Engineer: A phenylalanine juts from a helix of the target, Bacillota Mini-ribonuclease 3, toward both helices of our minibinder.

Target: MNPAQANVTALAFLGDAVYELYIRSMVYGGLSNGGKADLMHKKAIKYVRAESQARAIKQMMNGFLTEEELGLVKRARNHKTPNRSRSAGAVEYRLATAFEALVGFLHASGDDERVRAIMSKAVEIIKEE

Starting binder: HDDDDDDDDDDDFLVKVLAEIVKIFLKELAENEDNPLGREILIEVLIKYLAKFPERMREAKSS

Structure prediction before any mutation:
Amino acid sequence: MNPAQANVTALAFLGDAVYELYIRSMVYGGLSNGGKADLMHKKAIKYVRAESQARAIKQMMNGFLTEEELGLVKRARNHKTPNRSRSAGAVEYRLATAFEALVGFLHASGDDERVRAIMSKAVEIIKEE
Amino acid sequence: HDDDDDDDDDDDFLVKVLAEIVKIFLKELAENEDNPLGREILIEVLIKYLAKFPERMREAKSS
């Protein structure tokens, strides 16, 4: 499978799952706190919601990403839809999709160190909100 | 992967993505046999992604 030629939507679907698993593992670390699963679900939402992903990727575009990664994020943000909605929700959705596409791309490329670095950086940014 | 055709197989790629999602969740489930709460959460999340798949296929086709 050649991730560089892959559909942005498919990469984002993969990246959504990869990132969700990472966040769940982090939030539920050791699961000694698991007696309050609903609270743990609420904590996970902070990291997986579109607003947080969009903020994280927007910041990472300023010097954290390699040239290849930045190119992918820009393409994913601008993907096939010709409609350029000005609503804040539409911009956040496209940025969140771009973040997920990046995670999916790196996972599919087998670059386990880099995909973890991206997700760890996103957590750092979101935690400081 | 040595496929020179770069435009026709989006449906096949999406199926491969679903297979990869299932694989990573099953691996995590196997690693958490002694953790019933963690297993329940992983199953719930996996079911979420399986339930999303038909919609993702329709979106790819209608785009």

Analyst: That is target F13, met by binder I21, Y49, K52, F53 and R56. Every structure and binding effect here is predicted, and none is measured.

Engineer: If the binder carried I41T, would binding get stronger?

Analyst: Yes, it is predicted to. On the second helix, isoleucine leans on target Y28; threonine keeps that contact and adds R24. A small, polar side chain may suit the arginine better. This becomes the parent.

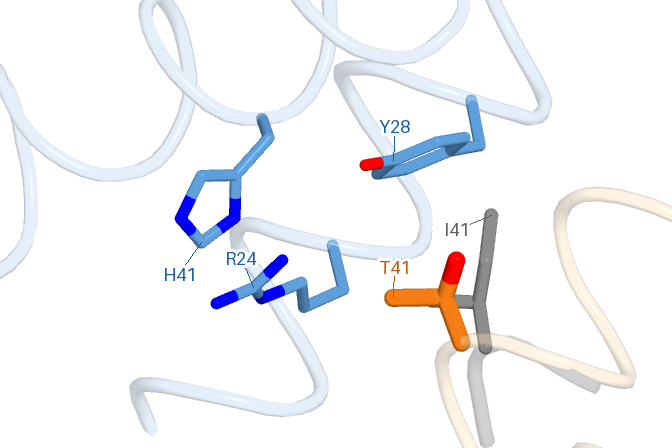
Binder I41T beside target R24, Y28 and H41, with the old side chain gray, the new orange and the target blue. Throughout, dashed lines are the polar contacts of just the one model drawn; the discussion ignores those that don't recur across predictions.

Engineer: Assess whether I24L+N35Q is likely to gain or lose affinity.

Analyst: Likely to lose a great deal, with no reliable placement predicted. Binder I24, on the first helix, rests against target V18 and L21, while loop residue N35 hydrogen-bonds to target Y28's backbone. Altered branching or a longer amide could spoil the fit. The parent stays.

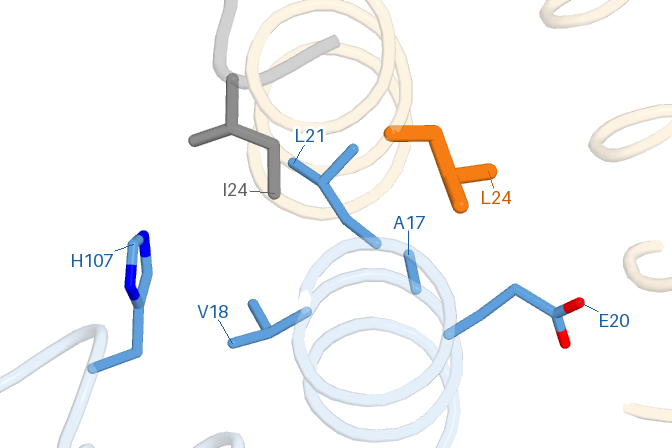
Binder I24L, laid onto the parent's pose, near target V18 and L21.

Engineer: Is V17L+G38D a weaker or stronger partner?

Analyst: Much weaker, the prediction suggests, and its position is uncertain. Binder V17 contacts target F13 and L14, and G38 grazes target Y28. Leucine's shape may fit poorly, or aspartate may bring an unwelcome charge. We discard both.

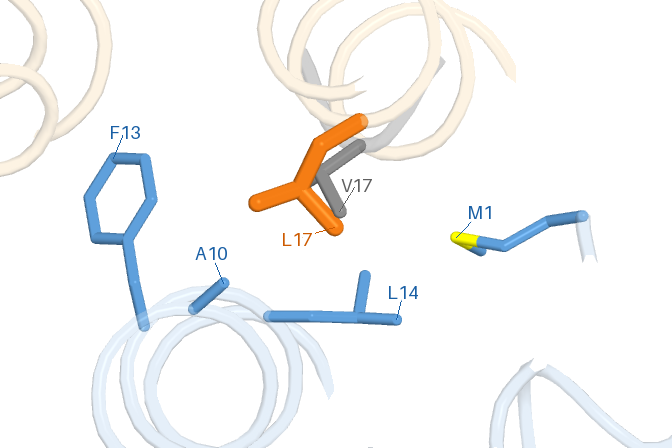
Binder V17L near target F13 and L14.

Engineer: Would I21Y+S63R strengthen binding?

Analyst: No, predicted binding falls sharply, leaving no trustworthy pose. Binder I21 nestles among target F13, L14 and A17, whereas terminal S63 only skims the target. I suspect tyrosine crowds that nonpolar patch, though arginine could contribute. Neither is kept.

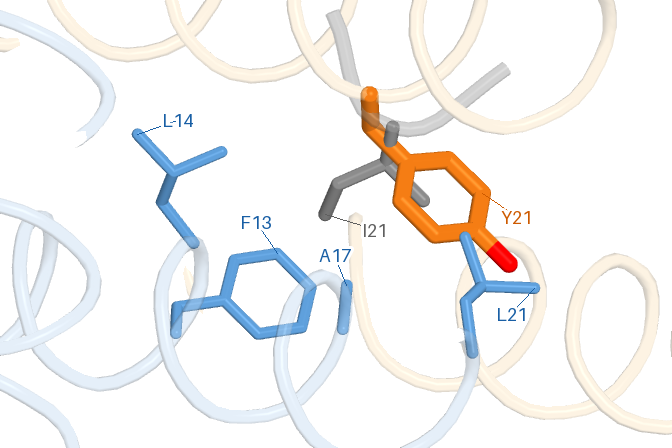
Binder I21Y near target F13, L14, A17 and L21.

Engineer: Should L37T+L42M gain or lose affinity?

Analyst: Likely neither; predicted affinity holds. Binder T37 retains leucine's contact with target A37 and adds M40, while M42 settles against target L21, which leucine only brushed. The added contacts bring no evident benefit, so the parent stands.

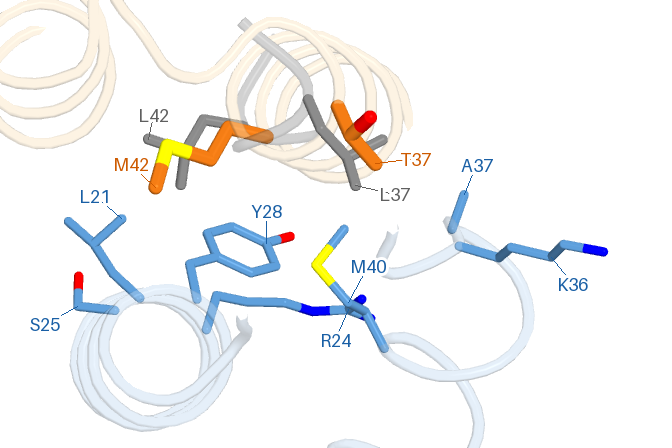
Binder L37T+L42M near target L21, A37 and M40.

Engineer: Does F25A+E59Q make a weaker or stronger partner?

Analyst: Weaker, by prediction. Binder F25 covers target A17 and L21, but alanine scarcely reaches L21, and neighboring contacts rearrange. Binder position 59 is marginal either way, so the missing ring is the likelier cause. We drop the pair.

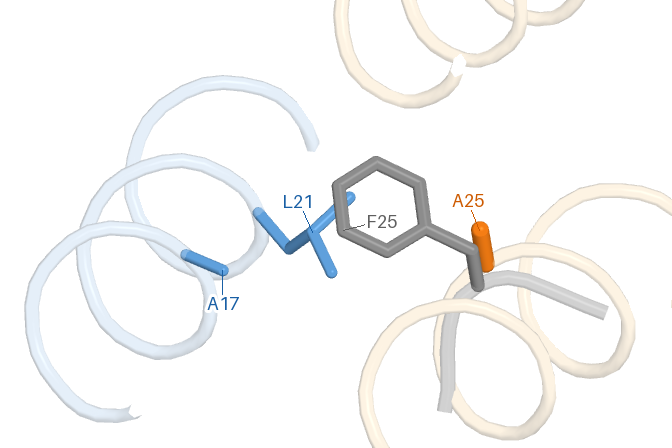
Binder F25A near target A17 and L21.

Engineer: With E28T+A60Q, would binding get stronger?

Analyst: No, it is expected to weaken. Binder E28 lies against target L21 and hydrogen-bonds to S25; threonine seems too short to do either well. Glutamine also loses binder A60's contact with target T9. Either loss could matter, and the parent remains.

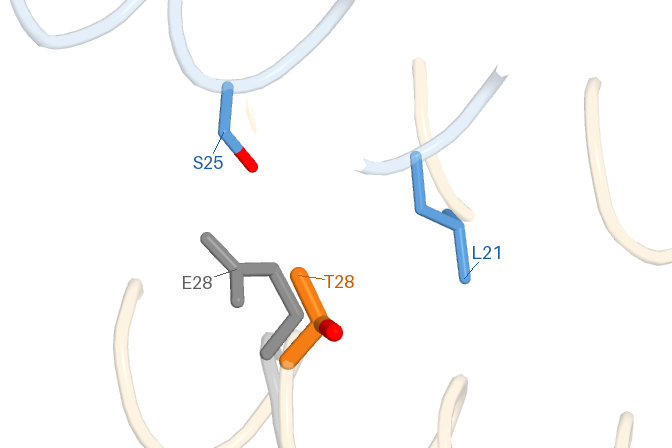
Binder E28T near target L21 and S25.

Engineer: How do you assess affinity for F53H+A60D?

Analyst: A large loss is predicted, without a dependable binding arrangement. Binder F53 meets target F13, and A60 meets target T9. Both mutations make nonpolar contacts polar, which plausibly costs packing. Neither carries forward.

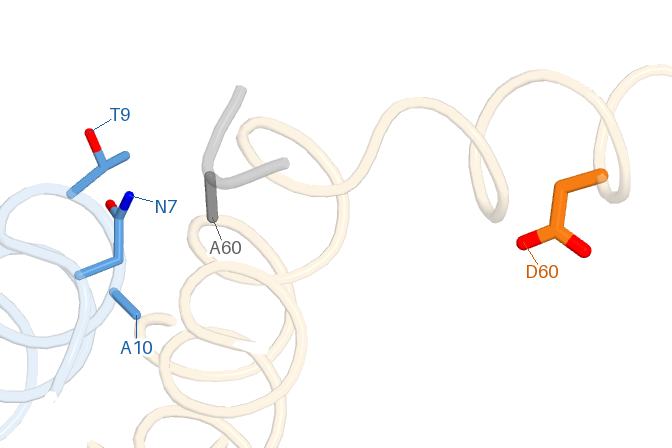
Binder A60D, laid onto the parent's pose, near target N7, T9 and A10.

Engineer: Is the binder's F13L variant weaker or stronger?

Analyst: Apparently neither, in the prediction. Its phenylalanine touches target M1, A6 and A10. Leucine touches N7 and A10, and binder D10 gains a hydrogen bond to target N7. A ring seems optional here, but the parent stays.

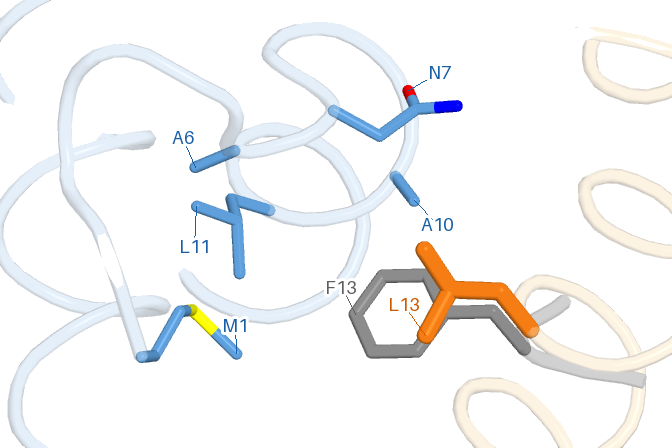
Binder F13L near target M1, A6, N7 and A10.

Engineer: If the binder carried E20L, would it bind more tightly?

Analyst: No, far more weakly in the model. Binder E20 contacts target L14 and H107, hydrogen-bonding to the histidine. Leucine keeps only L14, and binder F25 loses target A17. This lone mutation suggests the polar link matters, so glutamate stays.

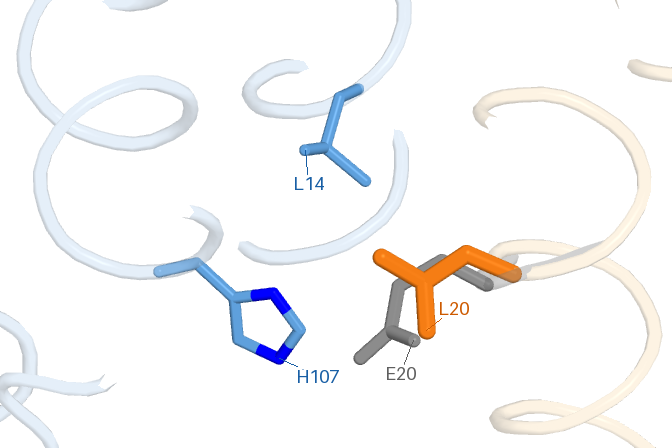
Binder E20L near target L14 and H107.

Engineer: Is Y49H+S63A likely to gain or lose affinity?

Analyst: Likely neither, as modelled. Binder Y49 contacts target F13, D16 and A17 and hydrogen-bonds to D16. Histidine gives up F13 and bonds to target E20 instead, perhaps compensating. Binder position 63 remains peripheral. The parent is unchanged.

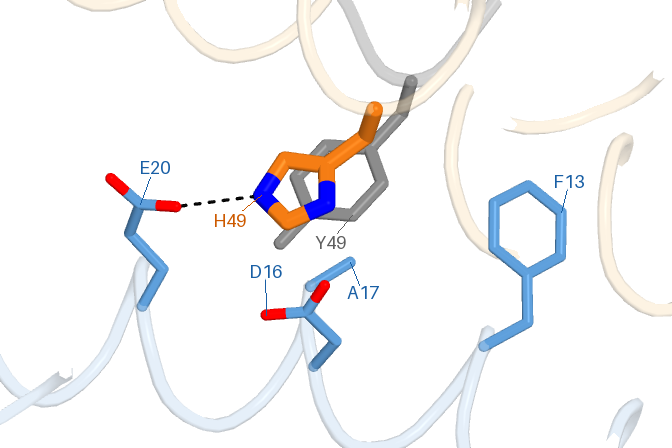
Binder Y49H near target F13, D16, A17 and E20.

Engineer: Is L42W+F53R a weaker or stronger partner?

Analyst: Far weaker, it appears, with no credible docking predicted. Tryptophan adds bulk where binder L42 skirts target L21 and R24, and arginine replaces the ring against target F13. Both failed pairs involving F53 make it polar, but neither isolates that change. We keep the parent.

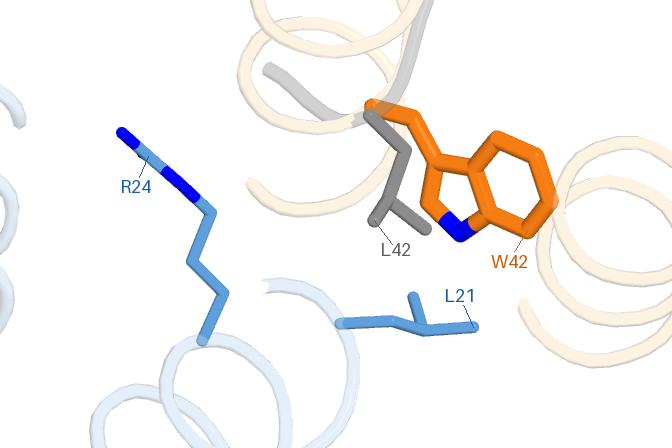
Binder L42W near target L21 and R24.

Engineer: Would V17I+V45L make binding stronger?

Analyst: Yes, according to the prediction. Binder I17 keeps target L14 but loses F13, while L45 meets target E20 and R24 as valine did. Binder F25 loses target A17, and binder E28 its bond to S25. The contacts don't explain the gain, though larger side chains may fill space better. Both mutations enter the parent.

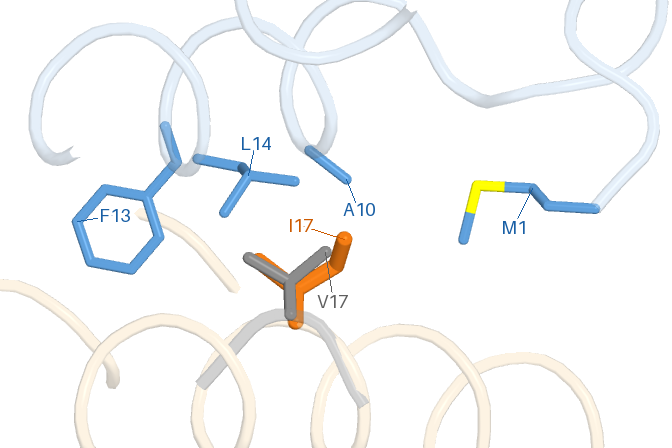
Binder V17I near target A10, F13 and L14.

Engineer: Assess the affinity of R56H.

Analyst: A loss is predicted. Histidine still touches target F13, but binder A60 loses target T9. Arginine's long, flexible chain may seat this end of the helix better, so it stays.

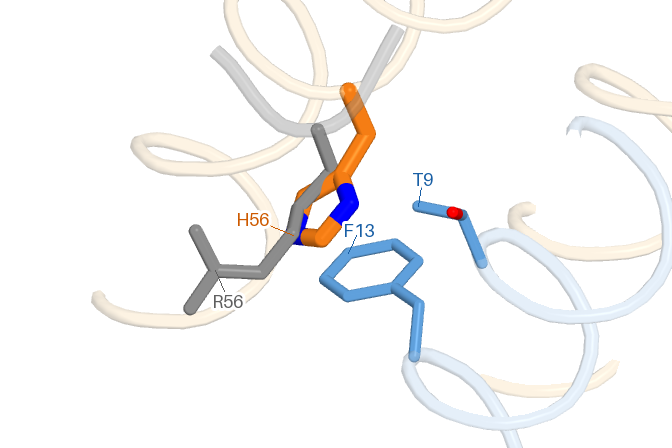
Binder R56H near target T9 and F13.

Engineer: Is D2M+G38L weaker or stronger?

Analyst: Stronger, the model suggests. Where glycine hardly reached target Y28, binder L38 lies against R24, S25 and Y28. Binder F25 regains target A17, binder E28 and N35 bond to target S25 and Y28 again, and binder K52 leaves target F13. Binder position 2 makes no lasting contact either way, so leucine filling a gap is the likelier explanation. Both join the parent.

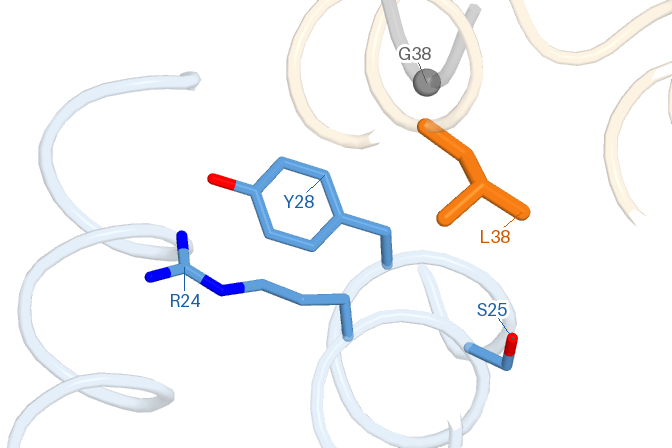
Binder G38L near target R24, S25 and Y28.

Engineer: Would A60V+S63A strengthen binding?

Analyst: No, predicted binding stays about the same. Binder position 60 trades a backbone hydrogen bond to target N7 for packing against T9 and A10, perhaps an even exchange. Binder position 63 loses its faint contacts. The parent stands.

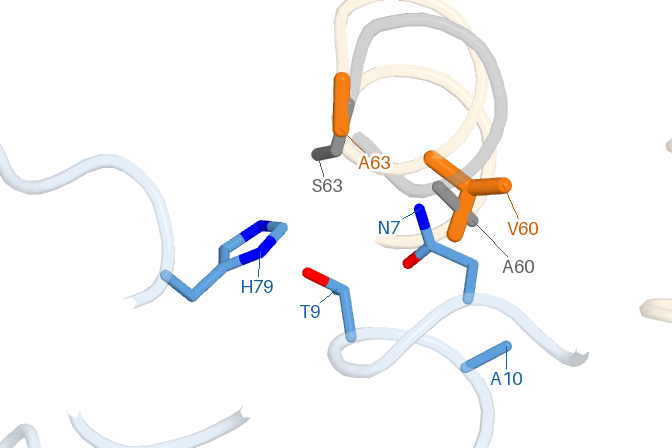
Binder A60V+S63A near target N7, T9, A10 and H79.

Engineer: Which design is best overall?

Analyst: The one carrying D2M+V17I+G38L+I41T+V45L, with a confidently modelled interface and much better predicted binding than the start.

Final binder: HMDDDDDDDDDDFLVKILAEIVKIFLKELAENEDNPLLRETLIELLIKYLAKFPERMREAKSS

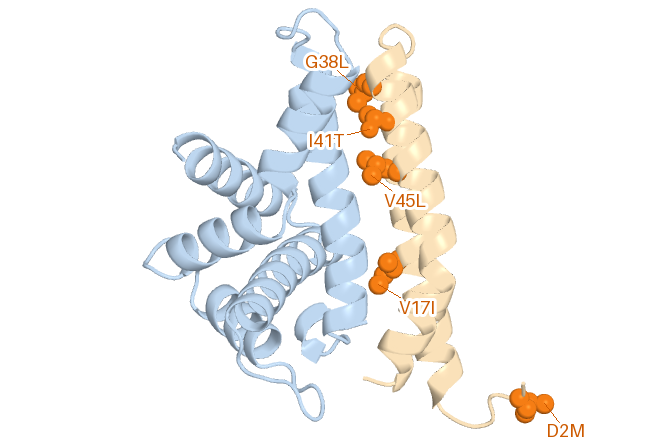
The final complex, with the target pale blue, the binder pale orange and side chains that differ from the start as orange spheres.

Engineer: What does this target want from a binder?

Analyst: The predictions favor nonpolar binder residues I17, I21, I24 and F25 along target L14, A17, V18 and L21, with F53 and R56 against target F13. Around target R24, they favor binder L38, L45 and a small, polar T41. Binder E20 should keep its hydrogen bond to target H107, and position 49 accepts tyrosine or histidine beside target D16 and E20.

They argue against leucine at binder position 20 and histidine at 56. With less certainty, since these came in pairs, avoid leucine at 17 or 24, bulky rings at 21 or 42, shortening 25 or 28, aspartate at 38, and polar replacements at 53 or 60.